The target is a viral A-type inclusion protein from Bacteroidota, possibly a single domain of it: MKNYIAFLLLMAAYACSNTNNNQPADEHNASVPKTASDSLYKSVMDGHDVSMKKMGEIVRLKTLISQQKDSIAGLKTKNQQNTAAFDIAFNNLVYAEELMNKWMQDFNPDNAGNSEDEKLVFFKKEKEKIDTVNARIDNSIETAKKITAARP

The starting design is a minibinder of 63 residues: SMFVRMLKDKLDYQEAQIEMVKEQIANLPKGDKKKRKELEKELKKLEKEYEKMYKKYEKAKAQ

The predicted pose of the binder on its target:
Amino acid sequence: MKNYIAFLLLMAAYACSNTNNNQPADEHNASVPKTASDSLYKSVMDGHDVSMKKMGEIVRLKTLISQQKDSIAGLKTKNQQNTAAFDIAFNNLVYAEELMNKWMQDFNPDNAGNSEDEKLVFFKKEKEKIDTVNARIDNSIETAKKITAARP
Amino acid sequence: SMFVRMLKDKLDYQEAQIEMVKEQIANLPKGDKKKRKELEKELKKLEKEYEKMYKKYEKAKAQ
């Protein structure tokens, strides 16, 4: 546990690097007209980028929950109530992380088909999936922040 | 391409996770055999996931 600070800086640097990577759309290569499916594909990728920027916070909160659980394990009178809430918050973070991993493993734009209509159906479905993943990430982070916050 | 960049970003994230777990194992007290076994199992899982993503990345790059 002594090197959690170094890891958190590494994951934060990765997250910050992705945040500061303001790659504009390749609009200066506009020799190819943009279609609706191209725009929707861009939207899917933006959804990925939003979710990936939050993954460092998931790792940080998993570590923080584990540390606070270890501290509570030494306290007999409060362990049962606080431990259950910590387990729920930790499992929510793990599940959100697993959803992101699975989406990344499954996503392949080569599966979009060849027609504009096929591409629209494919990327609309993928956009819905990545938006659901992001919502799970946001909820898991919110819950973990509440449980790890100092109480009055 | 956007897809290749997406896969590279994932590989970079996975590398950071692997480094974290390696550091946890290196810093683990000798007597904590259960935690060590748990971390080594996690490391093997992460390495398998990395190899899968790396192959996907190489295919996408070659296209």
């Amino acid at each position: 546990m002594k090197n959690y600070i170094a890891f958190l800086l590494l994951m934060a640097a990765y997250a910050c690097s992705n945040t500061n990577n303001n790659q504009p759309a390749d609009e200066h290569n506009a020799s190819v007209p943009k279609t609706a499916s191209d725009s929707l594909y861009k939207s899917v990728m933006d959804g990925h980028d939003v979710s990936m920027k939050k993954m460092g916070e998931i790792v940080r909160l998993k570590t923080l929950i584990s540390q606070q659980k270890d501290s509570i394990a030494g306290l007999k009178t409060k362990n049962q109530q606080n431990t259950a809430a910590f387990d729920i918050a930790f499992n929510n973070l793990v599940y959100a992380e697993e959803l992101m991993n699975k989406w990344m493993q499954d996503f392949n734009p080569d599966n979009a088909g060849n027609s504009e209509d096929e591409k629209l159906v494919f990327f609309k479905k993928e956009k819905e999936k990545i938006d659901t993943v992001n919502a799970r990430i946001d909820n898991s982070i919110e819950t973990a922040k509440k449980i790890t916050a100092a109480r009055p | 391409s956007m897809f290749v960049r997406m896969l590279k970003d994932k590989l970079d994230y996975q590398e950071a996770q692997i480094e974290m777990v390696k550091e946890q194992i290196a810093n683990l007290p000798k007597g904590d055999k259960k935690k060590r076994k748990e971390l080594e199992k996690e490391l093997k899982k992460l390495e398998k996931e990395y190899e899968k993503m790396y192959k996907k990345y190489e295919k996408a790059k070659a296209q």

The site is mostly helical. It includes the target's N-terminal stretch from Asn3 to Tyr14, a methionine-rich stretch from Tyr41 to Ser66, and the segment from Glu97 to Asp110, which contains a short loop at Phe107 and Asn108. The binder lays its first helix across these, with some support from its second.

All structures here are computed, and each verdict on binding is a prediction from the modeled interface, not a measurement. Every variant is built on and compared with the best design so far, called the reference, which at first is the starting design.

We begin with M2I, in the binder's first helix, where Met2 rests against the target's Tyr41, Lys42 and Met45. The variant is predicted to bind worse. Isoleucine keeps only the contact with Met45, probably because its shorter, branched side chain cannot reach as far as methionine does.

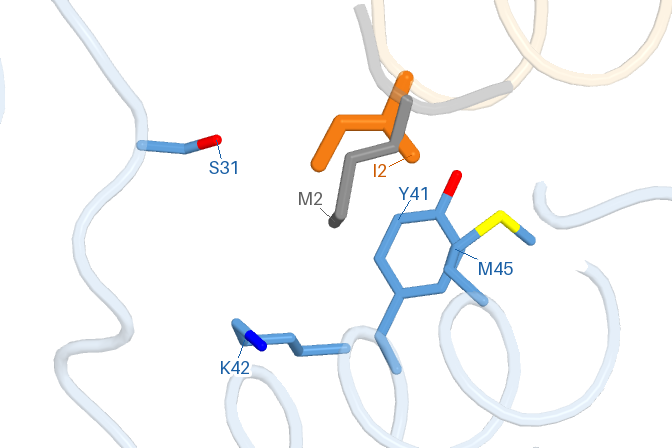
M2I beside the target's Tyr41, Lys42 and Met45, with the old side chain in gray, the new one in orange and target residues in blue. Throughout, dashed lines are the polar contacts of just the one model drawn; a bond that most other predictions lack is treated as absent in the text.

A16Y replaces a small first-helix residue that touches the target's Met11. This swap is predicted to be damaging. Tyrosine keeps Met11 and adds the target's Phe7 and Val59, so more contact need not mean a better design. The ring may be too bulky to sit comfortably between these helices.

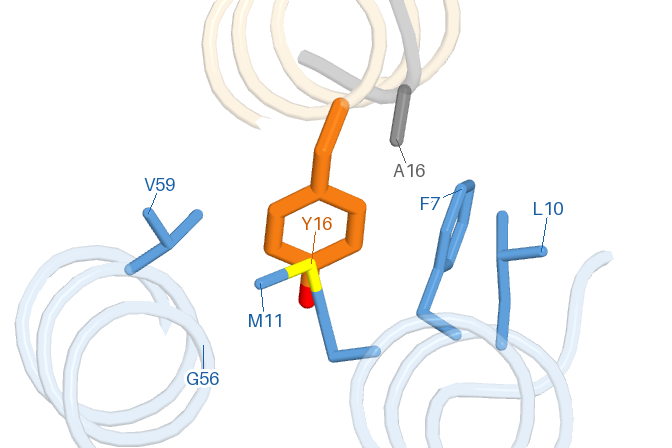
A16Y with the target's Phe7, Met11 and Val59.

The next variant combines Y13A and Q24N. Binder Tyr13 lies against the target's Tyr14, Met52, Met55 and Val59 and hydrogen-bonds to Glu97, while binder Gln24 leans on the target's Tyr4. Together the swaps are predicted to be tolerated, and the reference stays. Alanine only grazes Met52, and asparagine finds no lasting partner. However, the binder shifts and its Gln63 gains a hydrogen bond to the target's Asp110, which may offset the losses.

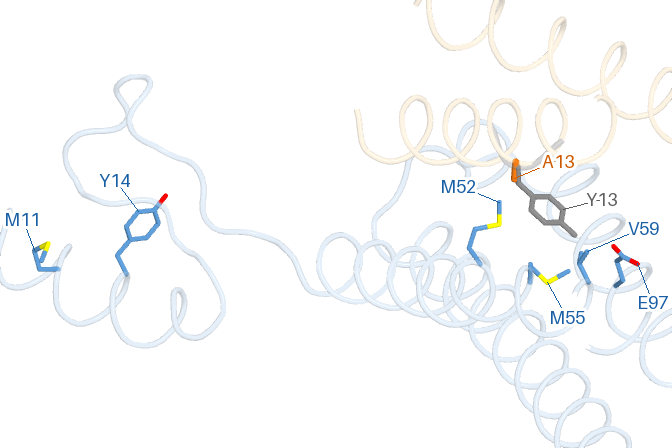
Y13A with the target's Tyr14, Met52, Met55, Val59 and Glu97.

D9H is paired with Q24V. Binder Asp9 has a backbone hydrogen bond with the target's Tyr14 and sits near the like-charged Asp49; Gln24 again starts on Tyr4. The result is expected to be a weaker binder. Histidine hydrogen-bonds to the target's Asn18 and touches Met52, while valine loses Tyr4. Binder Ala16 and Met20 also gain the target's Tyr14 and Met11, respectively. These gains leave the decline unexplained, and neither swap can be singled out.

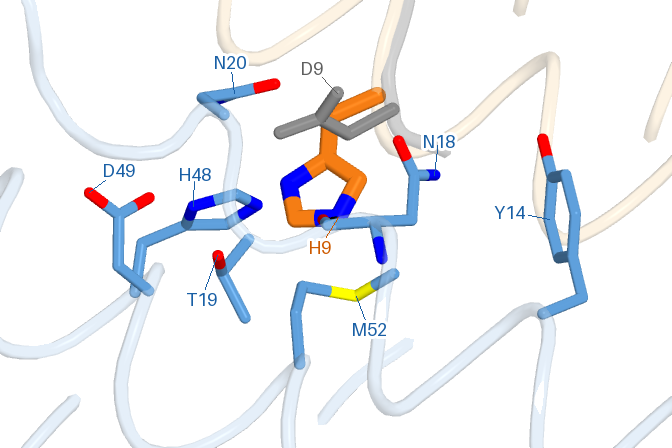
D9H with the target's Tyr14, Asn18, Asp49 and Met52.

Now consider F3Y with Q24M. Binder Phe3 covers the target's Phe107, Asn108 and Pro109, far along the helix from the Gln24 contact with Tyr4. The combination is predicted to be harmful. Tyrosine keeps the ring's partners and adds a hydrogen bond to the Phe107 backbone, but methionine makes no stable contact. Binder Lys10, Tyr13 and Lys56 also lose their links to the target's Met52, Val59 and Met104 backbone, respectively. This wider loosening plausibly outweighs the new bond.

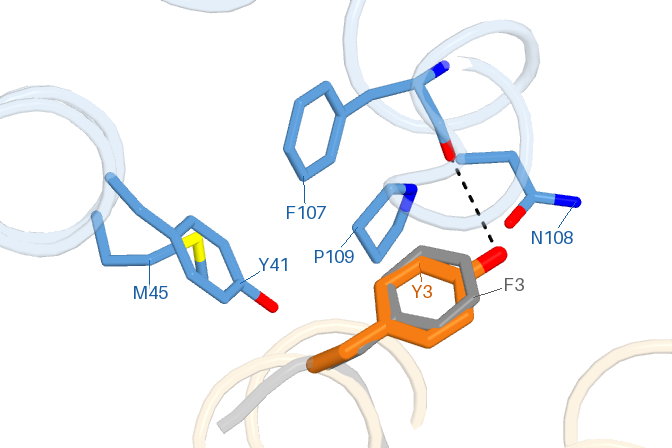
F3Y with the target's Phe107, Asn108 and Pro109.

E23Y alters a first-helix glutamate that hydrogen-bonds to the target's Asn3. Binding is predicted to be worse. Tyrosine gives up the bond and settles against nothing else on the target. A large ring without a partner may suit this edge poorly, though the contacts alone do not establish the cause.

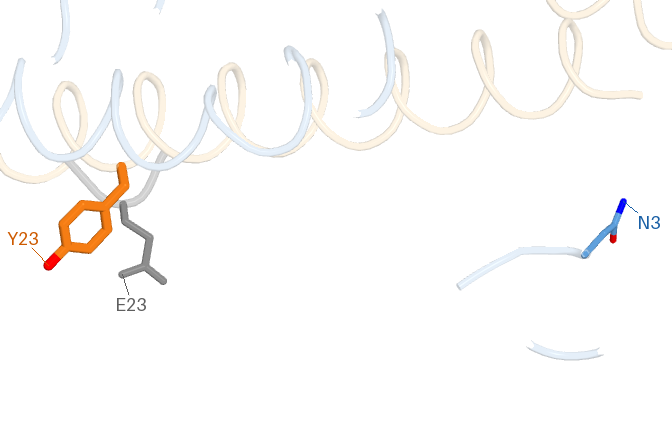
E23Y with the target's Asn3.

Binder Arg5 forms a salt bridge with the target's Asp49, and R5V replaces it with a short hydrophobic residue. The swap is predicted to be harmless, leaving the reference in place. Valine has no regular contact with the target, which suggests that the bridge contributes little. Charge pairs exposed to water often behave this way.

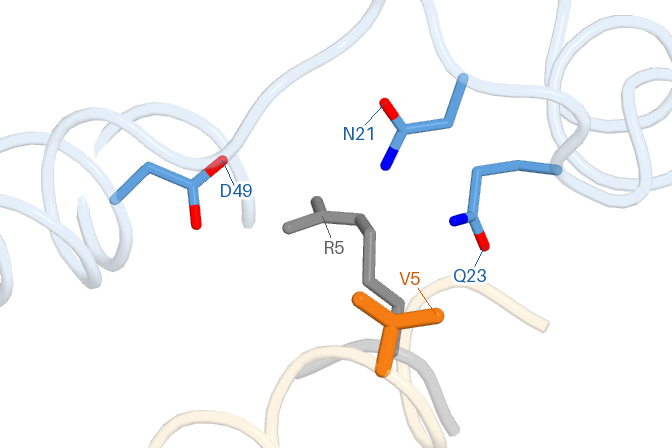
R5V with the target's Asn21, Gln23 and Asp49.

R5Y and A16V come together, changing the binder residues that meet the target's Asp49 and Met11. This variant is predicted to bind worse. Tyrosine merely brushes the target's Pro24 and Asp26. Valine touches its Leu10, Met11 and Tyr14, and binder Met20 gains Leu10 and Met11, while binder Lys10 loses the target's Met52. As with A16Y, enlarging position 16 may disturb the fit, although tyrosine at position 5 could share the blame.

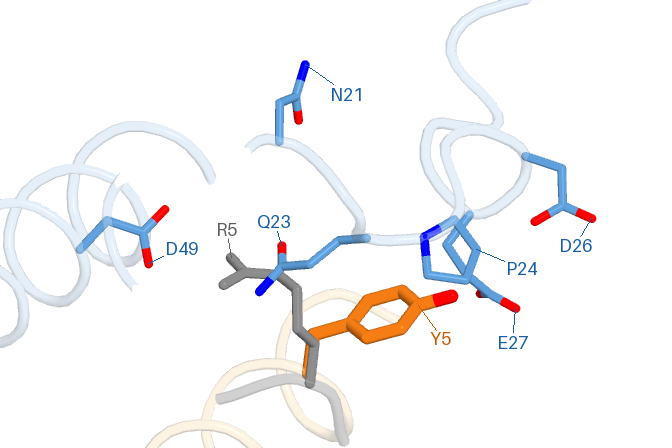
R5Y with the target's Pro24, Asp26 and Asp49.

F3H with D9I changes both the binder's ring on the target's Phe107 to Pro109 and its aspartate near Tyr14 and Asp49. The pair is predicted to be severely damaging. The binder adopts a different placement, with histidine hydrogen-bonded to the target's Asp110 and isoleucine against Met45, His48, Met104 and Phe107, a patch previously held by binder Met6. A more polar position 3 and a hydrophobic position 9 may together pull the helix out of register.

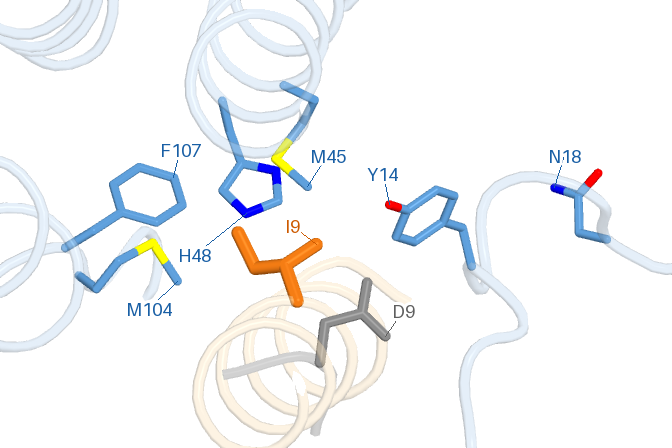
D9I with the target's Met45, His48, Met104 and Phe107.

M6F tests that patch directly. Binder Met6 nestles among the target's Met45, His48, Trp103, Met104 and Phe107. The variant is expected to be a far weaker binder. Phenylalanine touches the same residues, but binder Lys10, Tyr13 and Met53 lose the target's Met52, Val59 and Met104, respectively. The likely explanation is that flexible methionine molds to the pocket, whereas a rigid ring props the surfaces apart.

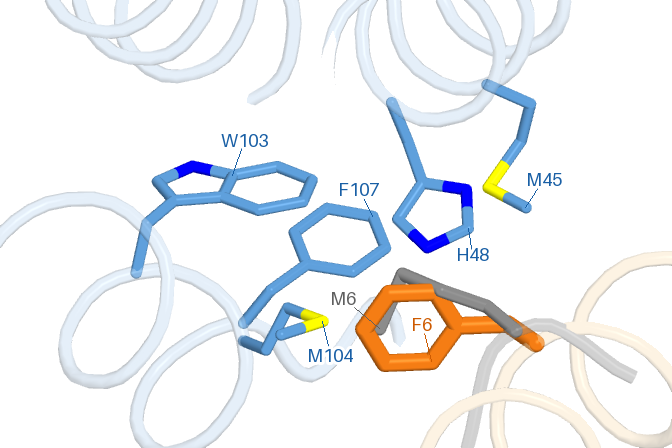
M6F amid the target's Met45, His48, Trp103, Met104 and Phe107.

R5Q puts a neutral, polar residue in place of the binder arginine paired with the target's Asp49. Predicted binding is essentially unchanged, so the swap is not kept. Like valine, glutamine forms no persistent contact, reinforcing the inference that this salt bridge is dispensable.

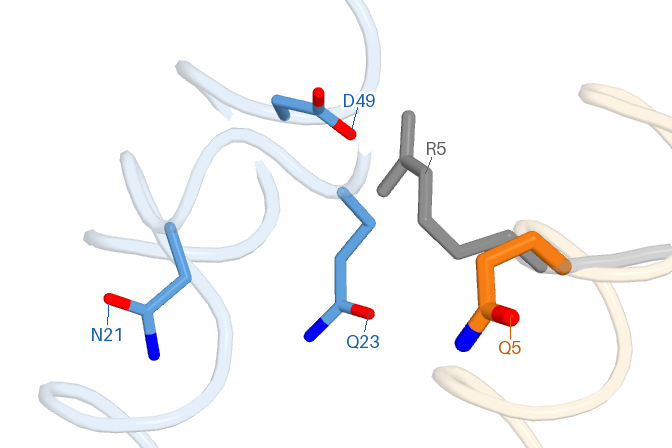
R5Q with the target's Asn21, Gln23 and Asp49.

In Q17R, the residue replaced is a first-helix glutamine hydrogen-bonded to the target's Glu97. The swap is predicted to be tolerated, with no gain to carry forward. Arginine lies against Glu97 and forms a salt bridge with it, but the binder moves and its Lys10 loses the target's Met52. The charge pairing and the altered fit may roughly cancel.

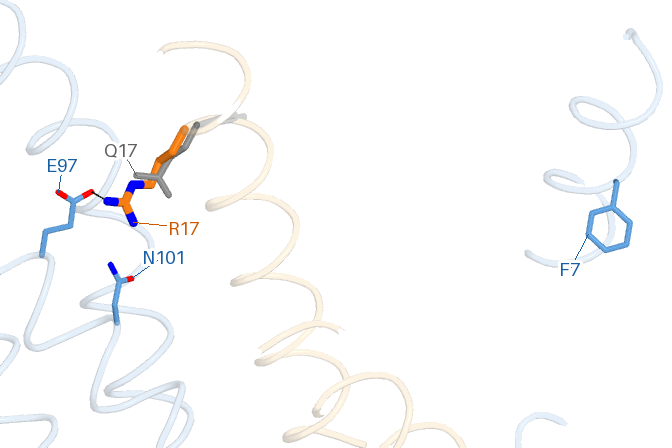
Q17R with the target's Phe7, Glu97 and Asn101.

Y13F removes just the hydroxyl from binder Tyr13, which hydrogen-bonds to the target's Glu97 while its ring meets Tyr14, Met52, Met55 and Val59. This swap is predicted to be advantageous, and the variant becomes the reference. Phenylalanine gives up Glu97 and Met52, keeps the other partners and gains the target's Met11 and Gly56. Freed from placing a polar group, the ring can probably settle better into this hydrophobic surface, where glycine leaves room for it.

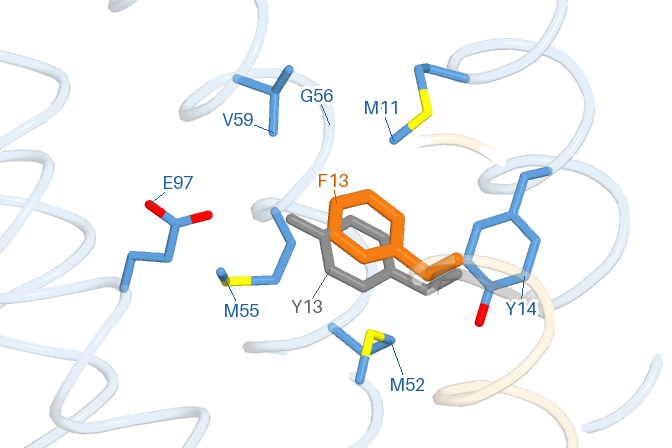
Y13F with the target's Met11, Tyr14, Met55, Gly56, Val59 and Glu97.

With Phe13 in place, Q14Y and Y54F change one residue in each binder helix, neither in consistent contact with the target. They are predicted to make no real difference and are set aside. The new binder tyrosine hydrogen-bonds to the target's Asn101, while Phe54 stays out of the interface. Meanwhile binder Asp9, Asp12 and Phe13 all lose the target's Tyr14, perhaps balancing the gain.

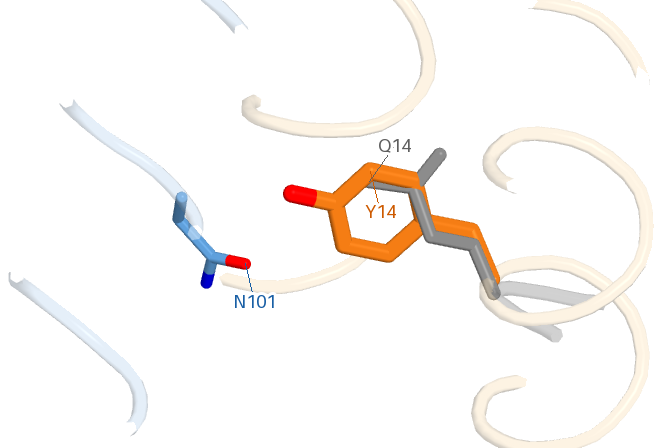
Q14Y, from the variant with Y54F, beside the target's Asn101.

Q14Y appears again, now with K61V near the end of the binder's second helix. Neither original residue holds on to the target. This pair is predicted to be harmless but no improvement, and the reference stands. Tyrosine again bonds to the target's Asn101, and valine gains no partner. With the same outcome in both pairings, that hydrogen bond seems to be worth little.

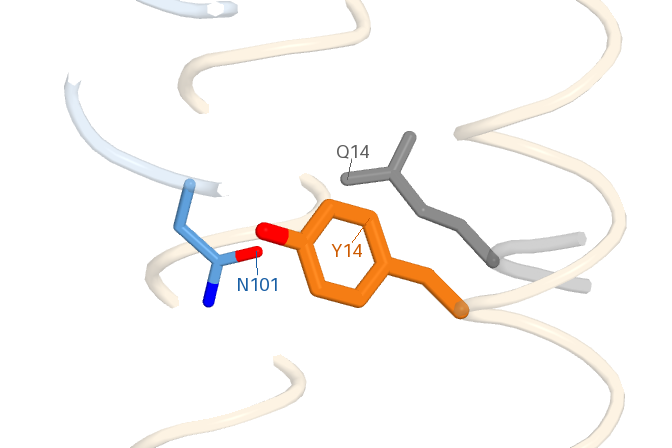
Q14Y, from the variant with K61V, beside the target's Asn101.

E49L and K52F both lie in the binder's second helix, where Glu49 only skims the target's Asn101 and Lys52 scarcely reaches Gln105. The variant is expected to be a stronger binder and takes over as the reference. Leucine settles against both Asn101 and Gln105, and phenylalanine against Gln105. In the first helix, binder Ala16 gains the target's Phe7, and Glu23 fits more closely against Asn3. Polar side chains have carbon stems and flat amide faces that hydrophobic groups can cover, which plausibly explains the benefit. The credit belongs to the pair, since neither swap is tried alone.

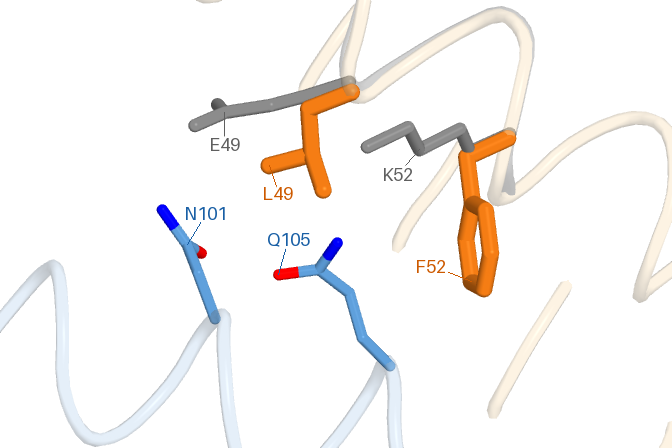
E49L and K52F with the target's Asn101 and Gln105.

On this reference, M2R comes with K45I. Binder Met2 touches the target's Tyr41, Lys42 and Met45, and binder Lys45, in the second helix, forms a salt bridge with Glu98. The swaps are predicted to be tolerated and are not adopted. Arginine keeps the target's Met45 and pairs with its Asp46 and Asp49, while isoleucine loses Glu98. Binder Arg5 lets go of Asp49 and Glu23 loosens on Asn3, but binder Asp12 and Gln17 gain the target's Tyr14 and Met11, respectively. This looks like an even trade, with arginine's reach and charge perhaps providing compensation that isoleucine at position 2 could not.

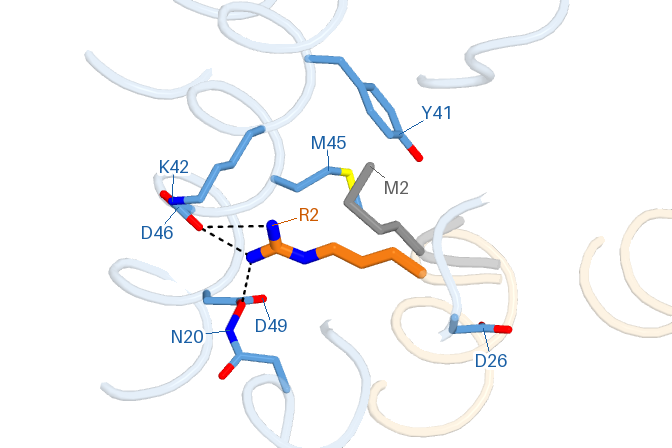
M2R with the target's Tyr41, Lys42, Met45, Asp46 and Asp49.

E23D shortens the binder glutamate that rests on and hydrogen-bonds to the target's Asn3, while K41A trims a second-helix lysine with no firm target contact. The variant is predicted to bind about equally well, so the reference remains. Aspartate hardly reaches Asn3, and alanine stays clear of the target. The Asn3 bond thus appears minor, and its loss alone is unlikely to explain the E23Y result.

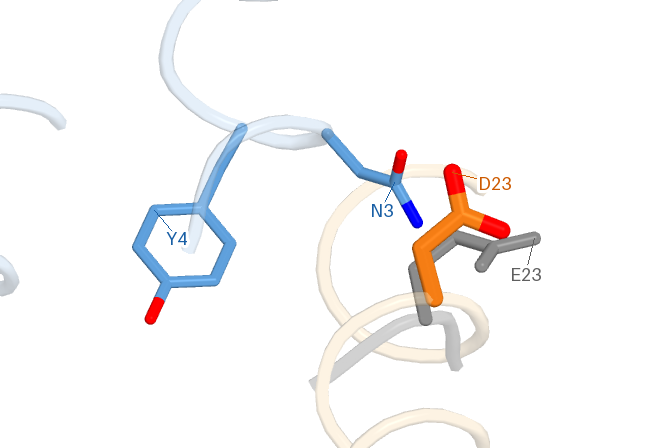
E23D with the target's Asn3 and Tyr4.

N27D adds a negative charge in the binder's first helix, where Asn27 has no enduring target partner. The swap is predicted to be harmless and is not retained. Aspartate finds no partner either, and binder Glu23 loses its hold on the target's Asn3, again suggesting that this edge contributes little.

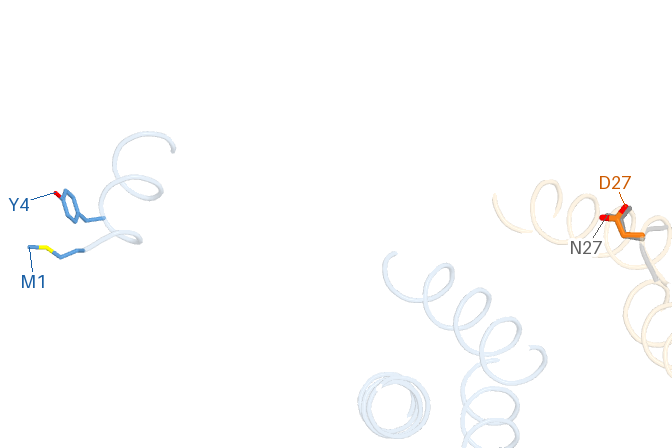
N27D with the target's Met1 and Tyr4.

The best design overall carries Y13F, E49L and K52F. It is predicted to bind far better than the start, and its interface is modeled with confidence: SMFVRMLKDKLDFQEAQIEMVKEQIANLPKGDKKKRKELEKELKKLEKLYEFMYKKYEKAKAQ

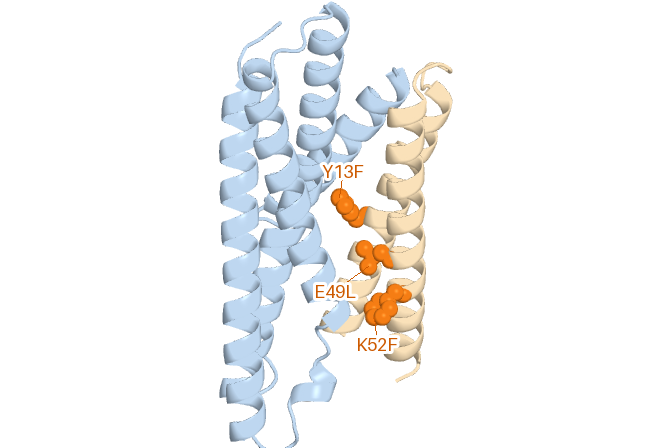
The final complex, with the target in pale blue, the binder in pale orange and the side chains changed from the start as orange spheres.

For this target, the predictions favor a well-fitted hydrophobic face along the binder's first helix. Position 6 is the most sensitive to a lone swap, preferring flexible methionine to phenylalanine in the pocket around the target's Trp103 and Met104. Position 2 favors a long side chain reaching the target's Met45, and position 13 a ring without a hydroxyl over Met11, Met55 and Gly56. Alanine is the safest choice at position 16, as is phenylalanine at position 3 against the target's Phe107 to Pro109, though the latter is changed only in pairs.

On the second helix, the predictions favor leucine at 49 together with phenylalanine at 52, covering the target's Asn101 and Gln105 beside binder Met53. The binder's Lys10, Met20 and Lys56 also hold the modeled interface, but are never swapped. Extra polar bonds from binder positions 14 and 17 bring no predicted gain, and those at 5 and 23 appear expendable. The choices to avoid are a ring at 6, added bulk at 16, isoleucine at 2, tyrosine at 23, and histidine at 3 combined with isoleucine at 9.